Researcher: The target is a RelE/ParE family toxin of a type II toxin-antitoxin system, from Nitrospirota: MERGDLAFHPKASEEYIEALGWYAQCGEHLGQGFEQEIDRSLRLIADSPERWPHHEPHHRRILVRRFPYVIVYFLQGAKVWIVAIAHGHRKPGYWRSRTVPI

The starting binder is a nanobody, numbered sequentially along its chain: QVQLVESGGGLVQAGGSLRLSCAASGITIIIARMGWYRQAPGKERELVAGIKPFNGDTYYADSVKGRFTISRDNAKNTVYLQMNSLKPEDTAVYYCAARLGDPSGRDYWGQGTQVTVSS

Computed backbone of the complex, before any changes:
């Protein structure tokens, strides 16, 4: 699998939207910067899904540049499931209950 | 730097079909509101179809409902517009657009592709 097919868990989508909204309220430049760094991280995941280290037996994570966030994902065939856009202050592993369609 | 490149336009007889493609680079389309707009000579640019970020809910202008279908392929980072039952009124330059963020976010536009529907 050379390029991953990204999909978002609904909770991860909500986390992204909330974080973007918060940074945009702080300043248009911060909102744009957050969006760009998430976008960069997603492109890196999609281009090389197996490159990034495991966080759990099946989950992997990537640190987002400039912002205190981690993207947590796992692989299901060619599908790359983004299960969390996790702020560094959240409890480690809080996303473990998030399941995706088979 | 975000780039949107449209392709697939051309000349087609009324009743025919075309499929437009919008290849995106510098942006991951799953997080963007992607859309197709069109502009006929002497008219304002108008929305044709859109697809929301994440869940991918679609919406259409009334004039194209049932005939056009917007879709995206996240692996290819490409948005499509399948245009069926084309009418001369559909003749226009078609533009791919991406919006990041809320209403204050940035809009990105492609160069456009011409669609001409002959009688």
């Amino acid at each position: 699998m050379e390029r991953g097919d990204l999909a978002f868990h609904p909770k991860a989508s909500e986390e992204y939207i909330e974080a973007l909204g918060w940074y945009a309220q702080c300043g248009e430049h911060l909102g744009q910067g957050f969006e760009q760094e998430i976008d960069r991280s997603l492109r890196l995941i999609a281009d090389s899904p197996e490159r990034w280290p495991h966080h759990e037996p099946h989950h992997r994570r990537i640190l987002v540049r400039r912002f205190p966030y981690v993207i947590v994902y796992f692989l299901q065939g060619a599908k790359v499931w983004i299960v969390a856009i996790a702020h560094g202050h959240r409890k480690p592993g809080y996303w473990r209950s998030r399941t995706v369609p088979i | 730097q975000v780039q949107l490149v449209e392709s697939g336009g051309g000349l087609v007889q009324a009743g025919g079909s075309l499929r437009l493609s919008c290849a995106a680079s510098g942006i991951t389309i799953i997080i963007a509101r992607m859309g197709w707009y069109r502009q006929a000579p002497g008219k304002e640019r108008e929305l044709v179809a859109g697809i929301k970020p994440f869940n991918g809910d679609t919406y259409y202008a009334d004039s194209v409902k049932g005939r056009f279908t917007i879709s995206r392929d996240n692996a290819k980072n490409t948005v499509y517009l399948q245009m069926n039952s084309l009418k001369p009124e559909d003749t226009a330059v078609y533009y791919c657009a991406a919006r990041l963020g809320d209403p204050s976010g940035r809009d990105y536009w492609g160069q456009g592709t011409q669609v001409t529907v002959s009688s």

How does it sit?

Modeller: All structures and binding effects here are model predictions, not experimental findings. In CDR1, Thr28 hydrogen-bonds to target Asp39, Ile30 lies along the target's Leu6–Phe8 strand, and Ile31 meets its Phe8 and Asp39. Phe54 in CDR2 rests against target Phe8, Ser13, Tyr16 and Ile17. CDR3 reaches the helix carrying target Gln32 and Glu35, and framework Ala75 touches target Arg3 and Asp5.

Researcher: What does Gly26Asp/Phe54Glu/Arg106Ile do?

Modeller: It is expected to reduce affinity, and no reliable pose emerges. Putting a charge where Phe54 meets a largely hydrophobic target patch is a plausible cause, though the replacements cannot be separated.

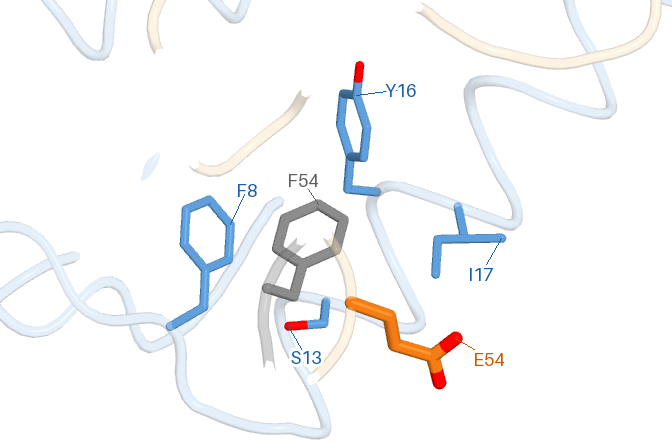
Phe54Glu laid onto the parent's pose near target Phe8, Ser13, Tyr16 and Ile17, with the old side chain gray, the new orange and target residues blue. Here and below, any dashes link polar atoms that lie close in one sampled model; the text goes by what most predictions agree on, which may be fewer bonds.

Researcher: And Phe54Leu/Leu100Ile/Gly101Tyr?

Modeller: Again the change is expected to reduce affinity, leaving the pose uncertain. Leucine stays hydrophobic but lacks Phe54's broad ring, while both CDR3 replacements alter residues that contact target Glu35. Any could be responsible.

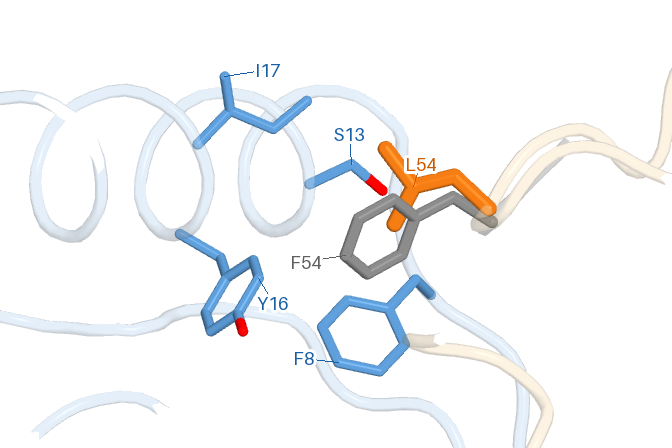
Phe54Leu laid onto the parent's pose beside target Phe8, Tyr16 and Ile17.

Researcher: What about Asp102Leu/Pro103Ser/Asp107Tyr in CDR3?

Modeller: This candidate is expected to enhance affinity and becomes the parent. Asp102 only grazed target Ala24, whereas Leu102 packs against target Leu20, plausibly burying hydrophobic surface. Ser103 brushes target Gln32 and Glu35, Tyr107 makes no lasting contact, and Ala75 loses its hydrogen bond to target Arg3. No single replacement can take the credit.

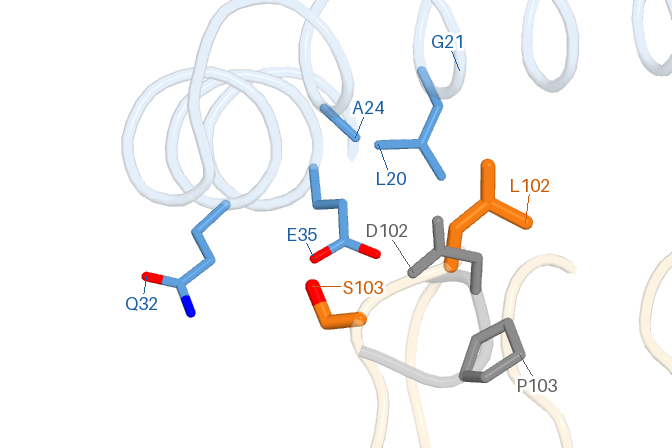
Asp102Leu/Pro103Ser with target Leu20, Ala24, Gln32 and Glu35.

Researcher: How does Phe54Leu/Ser103Gly compare with that parent?

Modeller: It is expected to reduce affinity sharply. The binder cannot be placed with confidence. Losing the ring beside target Phe8 and Tyr16 is again suspect, although glycine could also loosen CDR3.

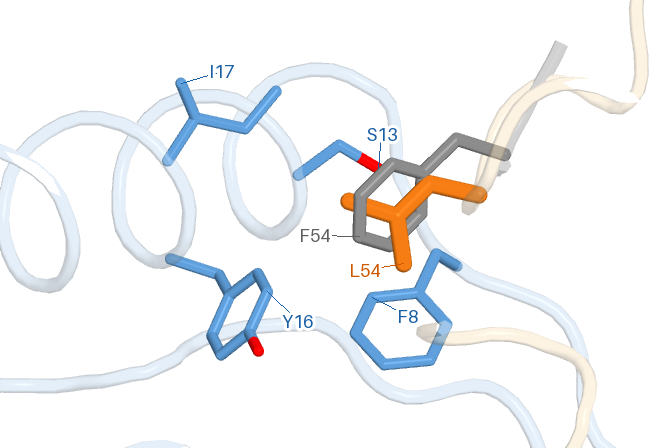
Phe54Leu near target Phe8, Tyr16 and Ile17.

Researcher: Ile27Glu alone, in CDR1?

Modeller: A large reduction in affinity is expected, with no dependable pose. Ile27 only skims target Asp39 and Arg43, so lost contacts explain little. Glutamate might repel that aspartate or unsettle the loop.

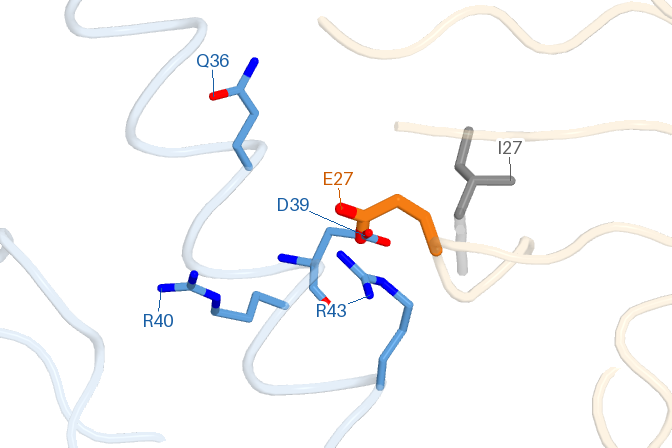
Ile27Glu laid onto the parent's pose near target Asp39 and Arg43.

Researcher: What follows from Gly26Phe/Ile31Pro?

Modeller: The pair is expected to reduce affinity greatly, and the pose is unresolved. Gly26 hardly meets the target, but Ile31 packs against its Phe8, Asp39 and Leu42. Proline could sacrifice that packing and distort CDR1, as could replacing the flexible glycine.

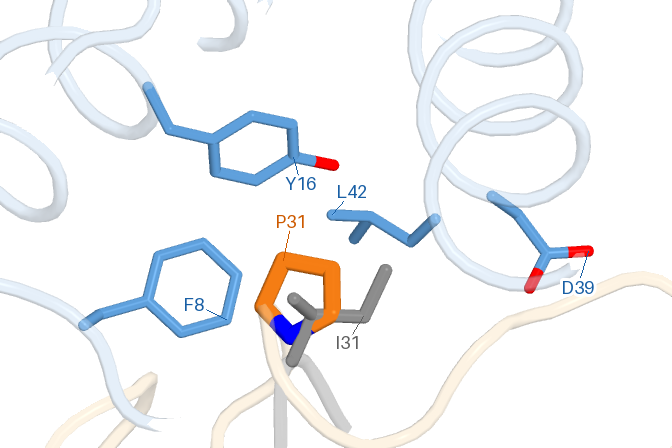
Ile31Pro with target Phe8, Tyr16, Asp39 and Leu42.

Researcher: And the larger rings of Thr28Tyr/Phe54Tyr/Leu100Phe?

Modeller: They are expected to reduce affinity substantially, without a credible pose. Thr28's short side chain hydrogen-bonds to target Asp39 while touching target Leu42, an arrangement tyrosine probably cannot copy. Tyr54's added hydroxyl or Phe100's bulk may also matter.

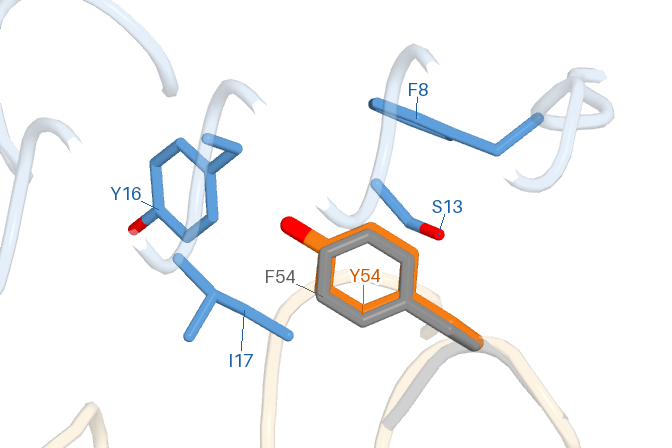
Phe54Tyr laid onto the parent's pose beside target Phe8, Ser13, Tyr16 and Ile17.

Researcher: What about Thr28Asp/Leu100Ile?

Modeller: Here too, expect a steep reduction in affinity. There is no trustworthy pose to inspect, but aspartate would exchange a hydrogen-bond donor for a negative charge beside target Asp39. Leu100 only brushes target Glu35 in this parent, so position 28 seems the likelier cause.

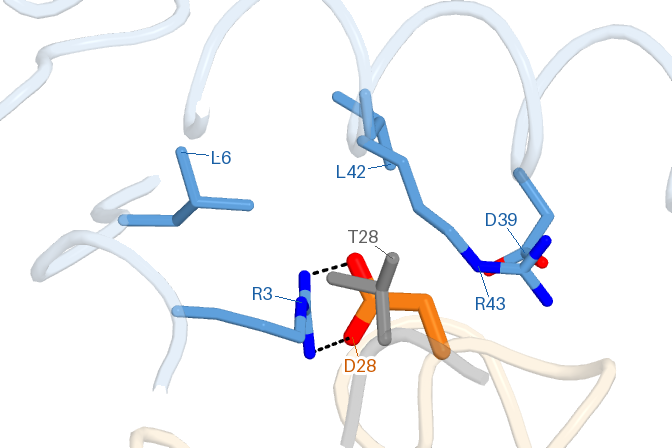
Thr28Asp near target Asp39, Leu42 and Arg43.

Researcher: What does Gly101Leu do in CDR3?

Modeller: It is expected to enhance affinity greatly and gives the new parent. Leu101 keeps glycine's backbone hydrogen bond to target Glu35 and adds packing against target Leu20. Leu102 now also meets target Gly31 and Glu35, and Thr28 gains a hydrogen bond to the backbone of target Asp39. The leucine appears to cover hydrophobic surface that glycine left open, helping the loop settle.

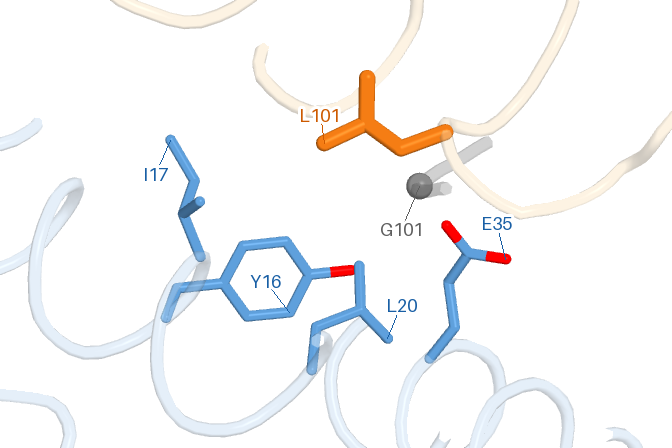
Gly101Leu with target Tyr16, Ile17, Leu20 and Glu35.

Researcher: And Met34Ser/Arg106Glu?

Modeller: This pair is expected to enhance affinity, so it is carried forward. Neither position, in CDR1 and CDR3 respectively, steadily contacts the target before or after. Yet Leu100 gains packing against target Gln36 and Asp39, and Leu102 gains a backbone hydrogen bond to target Gln32. The effect looks indirect, perhaps through loop shape.

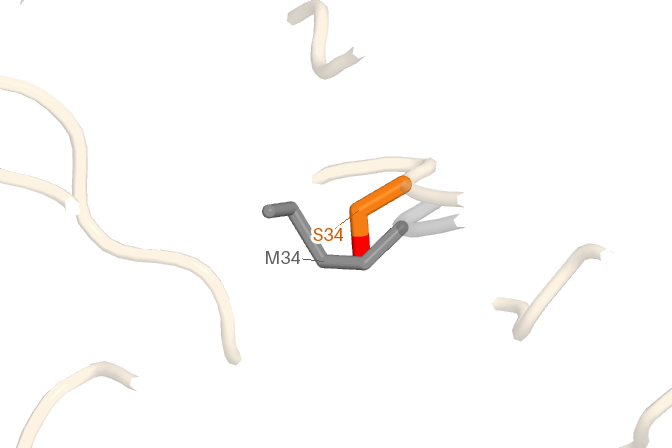
Met34Ser, with no target residue near enough to be drawn.

Researcher: How does Ile31Leu/Leu100Val/Leu101Arg fare?

Modeller: It is expected to reduce affinity markedly. Arg101 loses the packing on target Leu20 and the hydrogen bond to target Glu35, while the shorter Val100 only grazes that glutamate. Leu31 trades target Phe8 for Tyr16 and Ile38. Framework contacts rearrange too, bringing binder Asp73 near the like-charged target Asp5. The weakened CDR3 packing probably contributes.

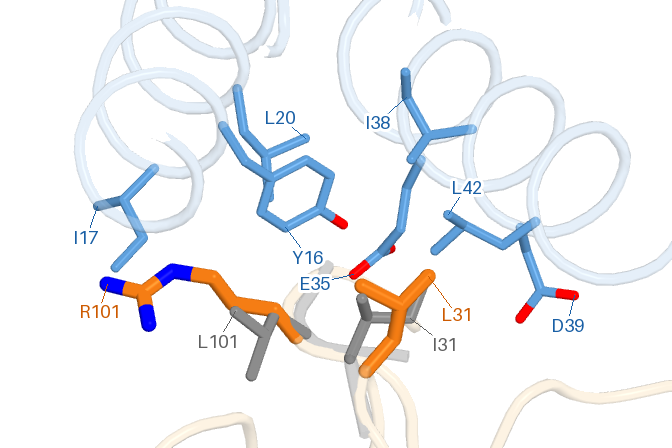
Ile31Leu/Leu101Arg with target Tyr16, Leu20, Glu35, Ile38 and Asp39.

Researcher: What about Leu102Pro?

Modeller: Proline is expected to reduce affinity severely. Leu102 packs against target Leu20, Gly31 and Glu35, and its backbone hydrogen-bonds to target Gln32 and Glu35. Pro102 retains only a glancing contact with that glutamate, the pose shifts, and Leu100 loses packing. Proline has no backbone NH to donate and restricts the loop's shape, which likely explains the loss.

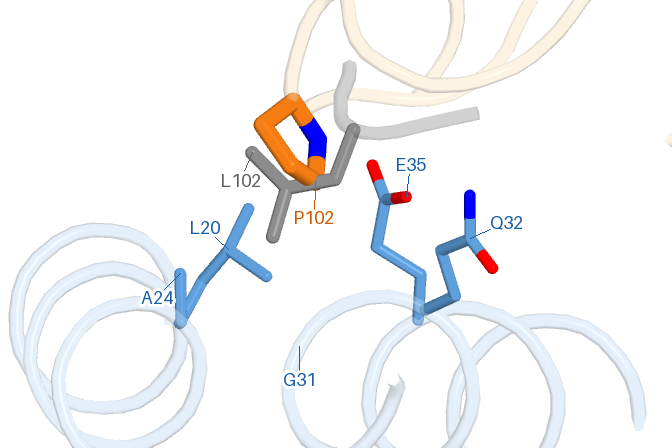
Leu102Pro near target Leu20, Gly31, Gln32 and Glu35.

Researcher: And Ser104Ile, further along CDR3?

Modeller: The expected reduction in affinity is large. Serine's hydrogen bond to target Gln32 gives way to packing against target Glu28 and Gln32, and Leu100 loses contact with target Asp39. This polar part of the helix seems to suit a small hydroxyl better than hydrophobic bulk.

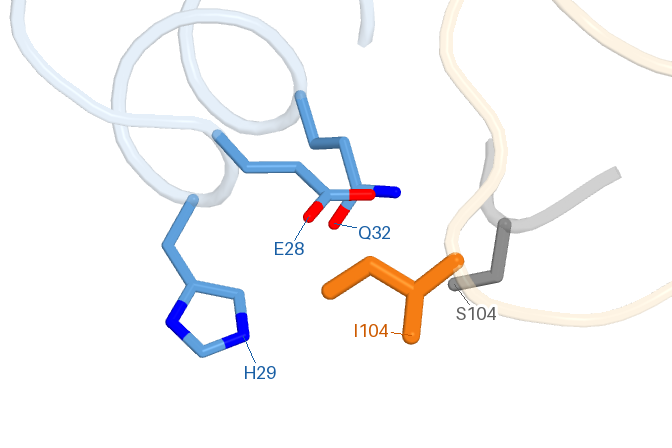
Ser104Ile with target Glu28, His29 and Gln32.

Researcher: Ser103Asn, next door?

Modeller: That is expected to reduce affinity. In the parent, Ser103's backbone hydrogen-bonds to target Glu35, whereas Asn103 has no persistent target contact. The side chain may therefore matter through how it positions the backbone.

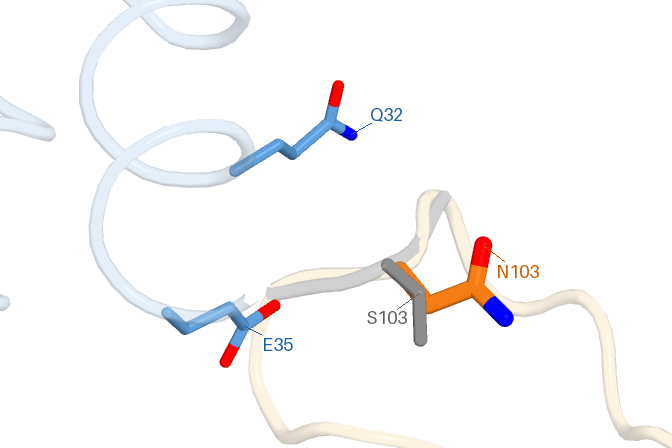
Ser103Asn near target Gln32 and Glu35.

Researcher: What happens with Leu102Trp?

Modeller: Tryptophan is expected to reduce affinity. It still packs against target Leu20 and Gly31 and reaches Ala24 and Gln32, but it loses the packing on target Glu35 and the backbone hydrogen bond to Gln32. The bond to Glu35 survives. Wider coverage apparently does not compensate for leucine's fit.

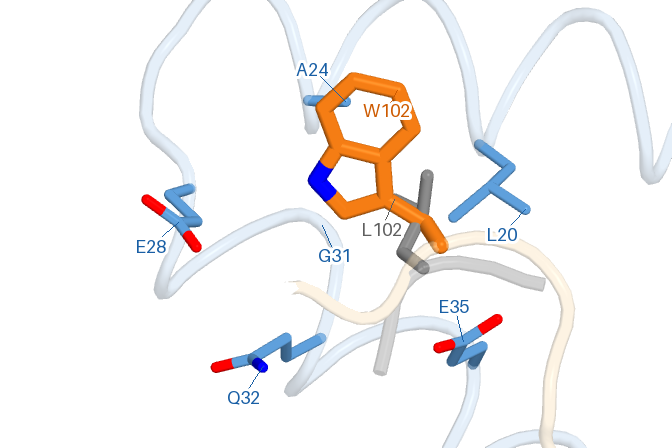
Leu102Trp with target Leu20, Ala24, Gly31, Gln32 and Glu35.

Researcher: And Thr28Arg/Phe54Ile?

Modeller: Together they are expected to reduce affinity heavily, and no convincing pose is found. Arginine could in principle pair with target Asp39, but may be too long for threonine's site. Isoleucine also removes the ring beside target Phe8, so the cause is ambiguous.

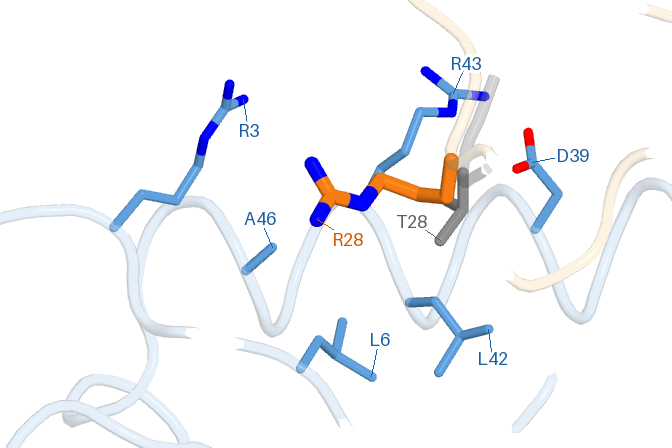
Thr28Arg near target Asp39, Leu42 and Arg43.

Researcher: How about Ile31Met/Leu100Arg/Ser103Lys?

Modeller: The candidate is expected to reduce affinity. Arg100 forms a salt bridge with target Asp39, but approaches the like-charged target Arg43 and loses packing on target Gln36. Met31 exchanges target Phe8 for Tyr16 and Ile38, and Lys103 loses the backbone hydrogen bond to target Glu35. Thr28 and Leu102 also shed contacts. One salt bridge seems insufficient to offset all this.

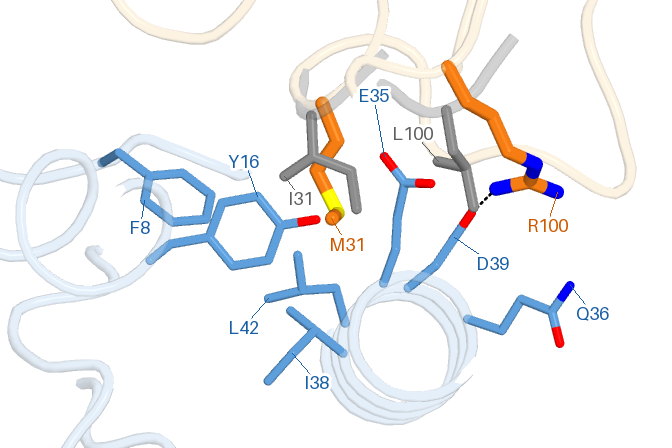
Ile31Met/Leu100Arg with target Phe8, Tyr16, Glu35, Ile38 and Asp39.

Researcher: What does Ile30Gly/Leu101Ile do?

Modeller: A reduction in affinity is expected. Ile101 keeps leucine's contacts with target Leu20 and Glu35, but Gly30 gives up the packing along the target's Leu6–Phe8 strand and merely brushes Phe8. That missing side chain is the more evident explanation, though it is not isolated.

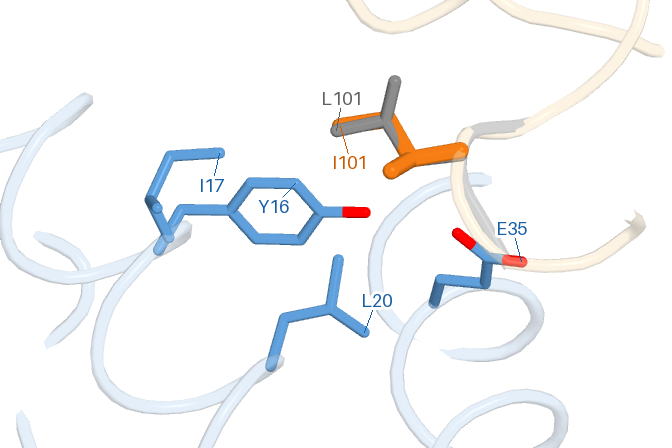
Leu101Ile with target Tyr16, Ile17, Leu20 and Glu35.

Researcher: Which design comes out best overall?

Modeller: The parent carrying Met34Ser/Gly101Leu/Asp102Leu/Pro103Ser/Arg106Glu/Asp107Tyr. It is expected to enhance affinity greatly over the start, and its predicted interface is confident: QVQLVESGGGLVQAGGSLRLSCAASGITIIIARSGWYRQAPGKERELVAGIKPFNGDTYYADSVKGRFTISRDNAKNTVYLQMNSLKPEDTAVYYCAARLLLSSGEYYWGQGTQVTVSS

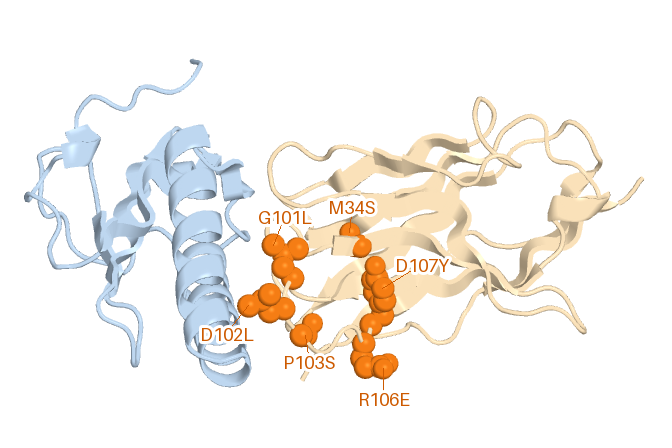
The final complex, with the target pale blue, the binder pale orange and side chains that differ from the start as orange spheres.

Researcher: So what does this target want from a binder?

Modeller: The predictions favor hydrophobic cover for two target patches. Binder Leu101 and Leu102 cover target Leu20, while binder Ile30, Ile31 and Phe54 surround target Phe8. The case for keeping those last three rests on combined replacements.

Around these patches, they favor well-placed hydrogen bonds: binder Thr28 to target Asp39, the backbone of binder residues 101–103 to target Glu35, and binder Ser104 to target Gln32. Binder Leu100 packs along that same helix, and framework Asn74, Ala75 and Asn77 hold target Arg3 and Asp5.

They disfavor proline or tryptophan at binder position 102, larger side chains in place of the serines at 103 and 104, and glutamate at 27. Charge at 28, 54 or 101 also looks risky, though it appears only alongside other replacements.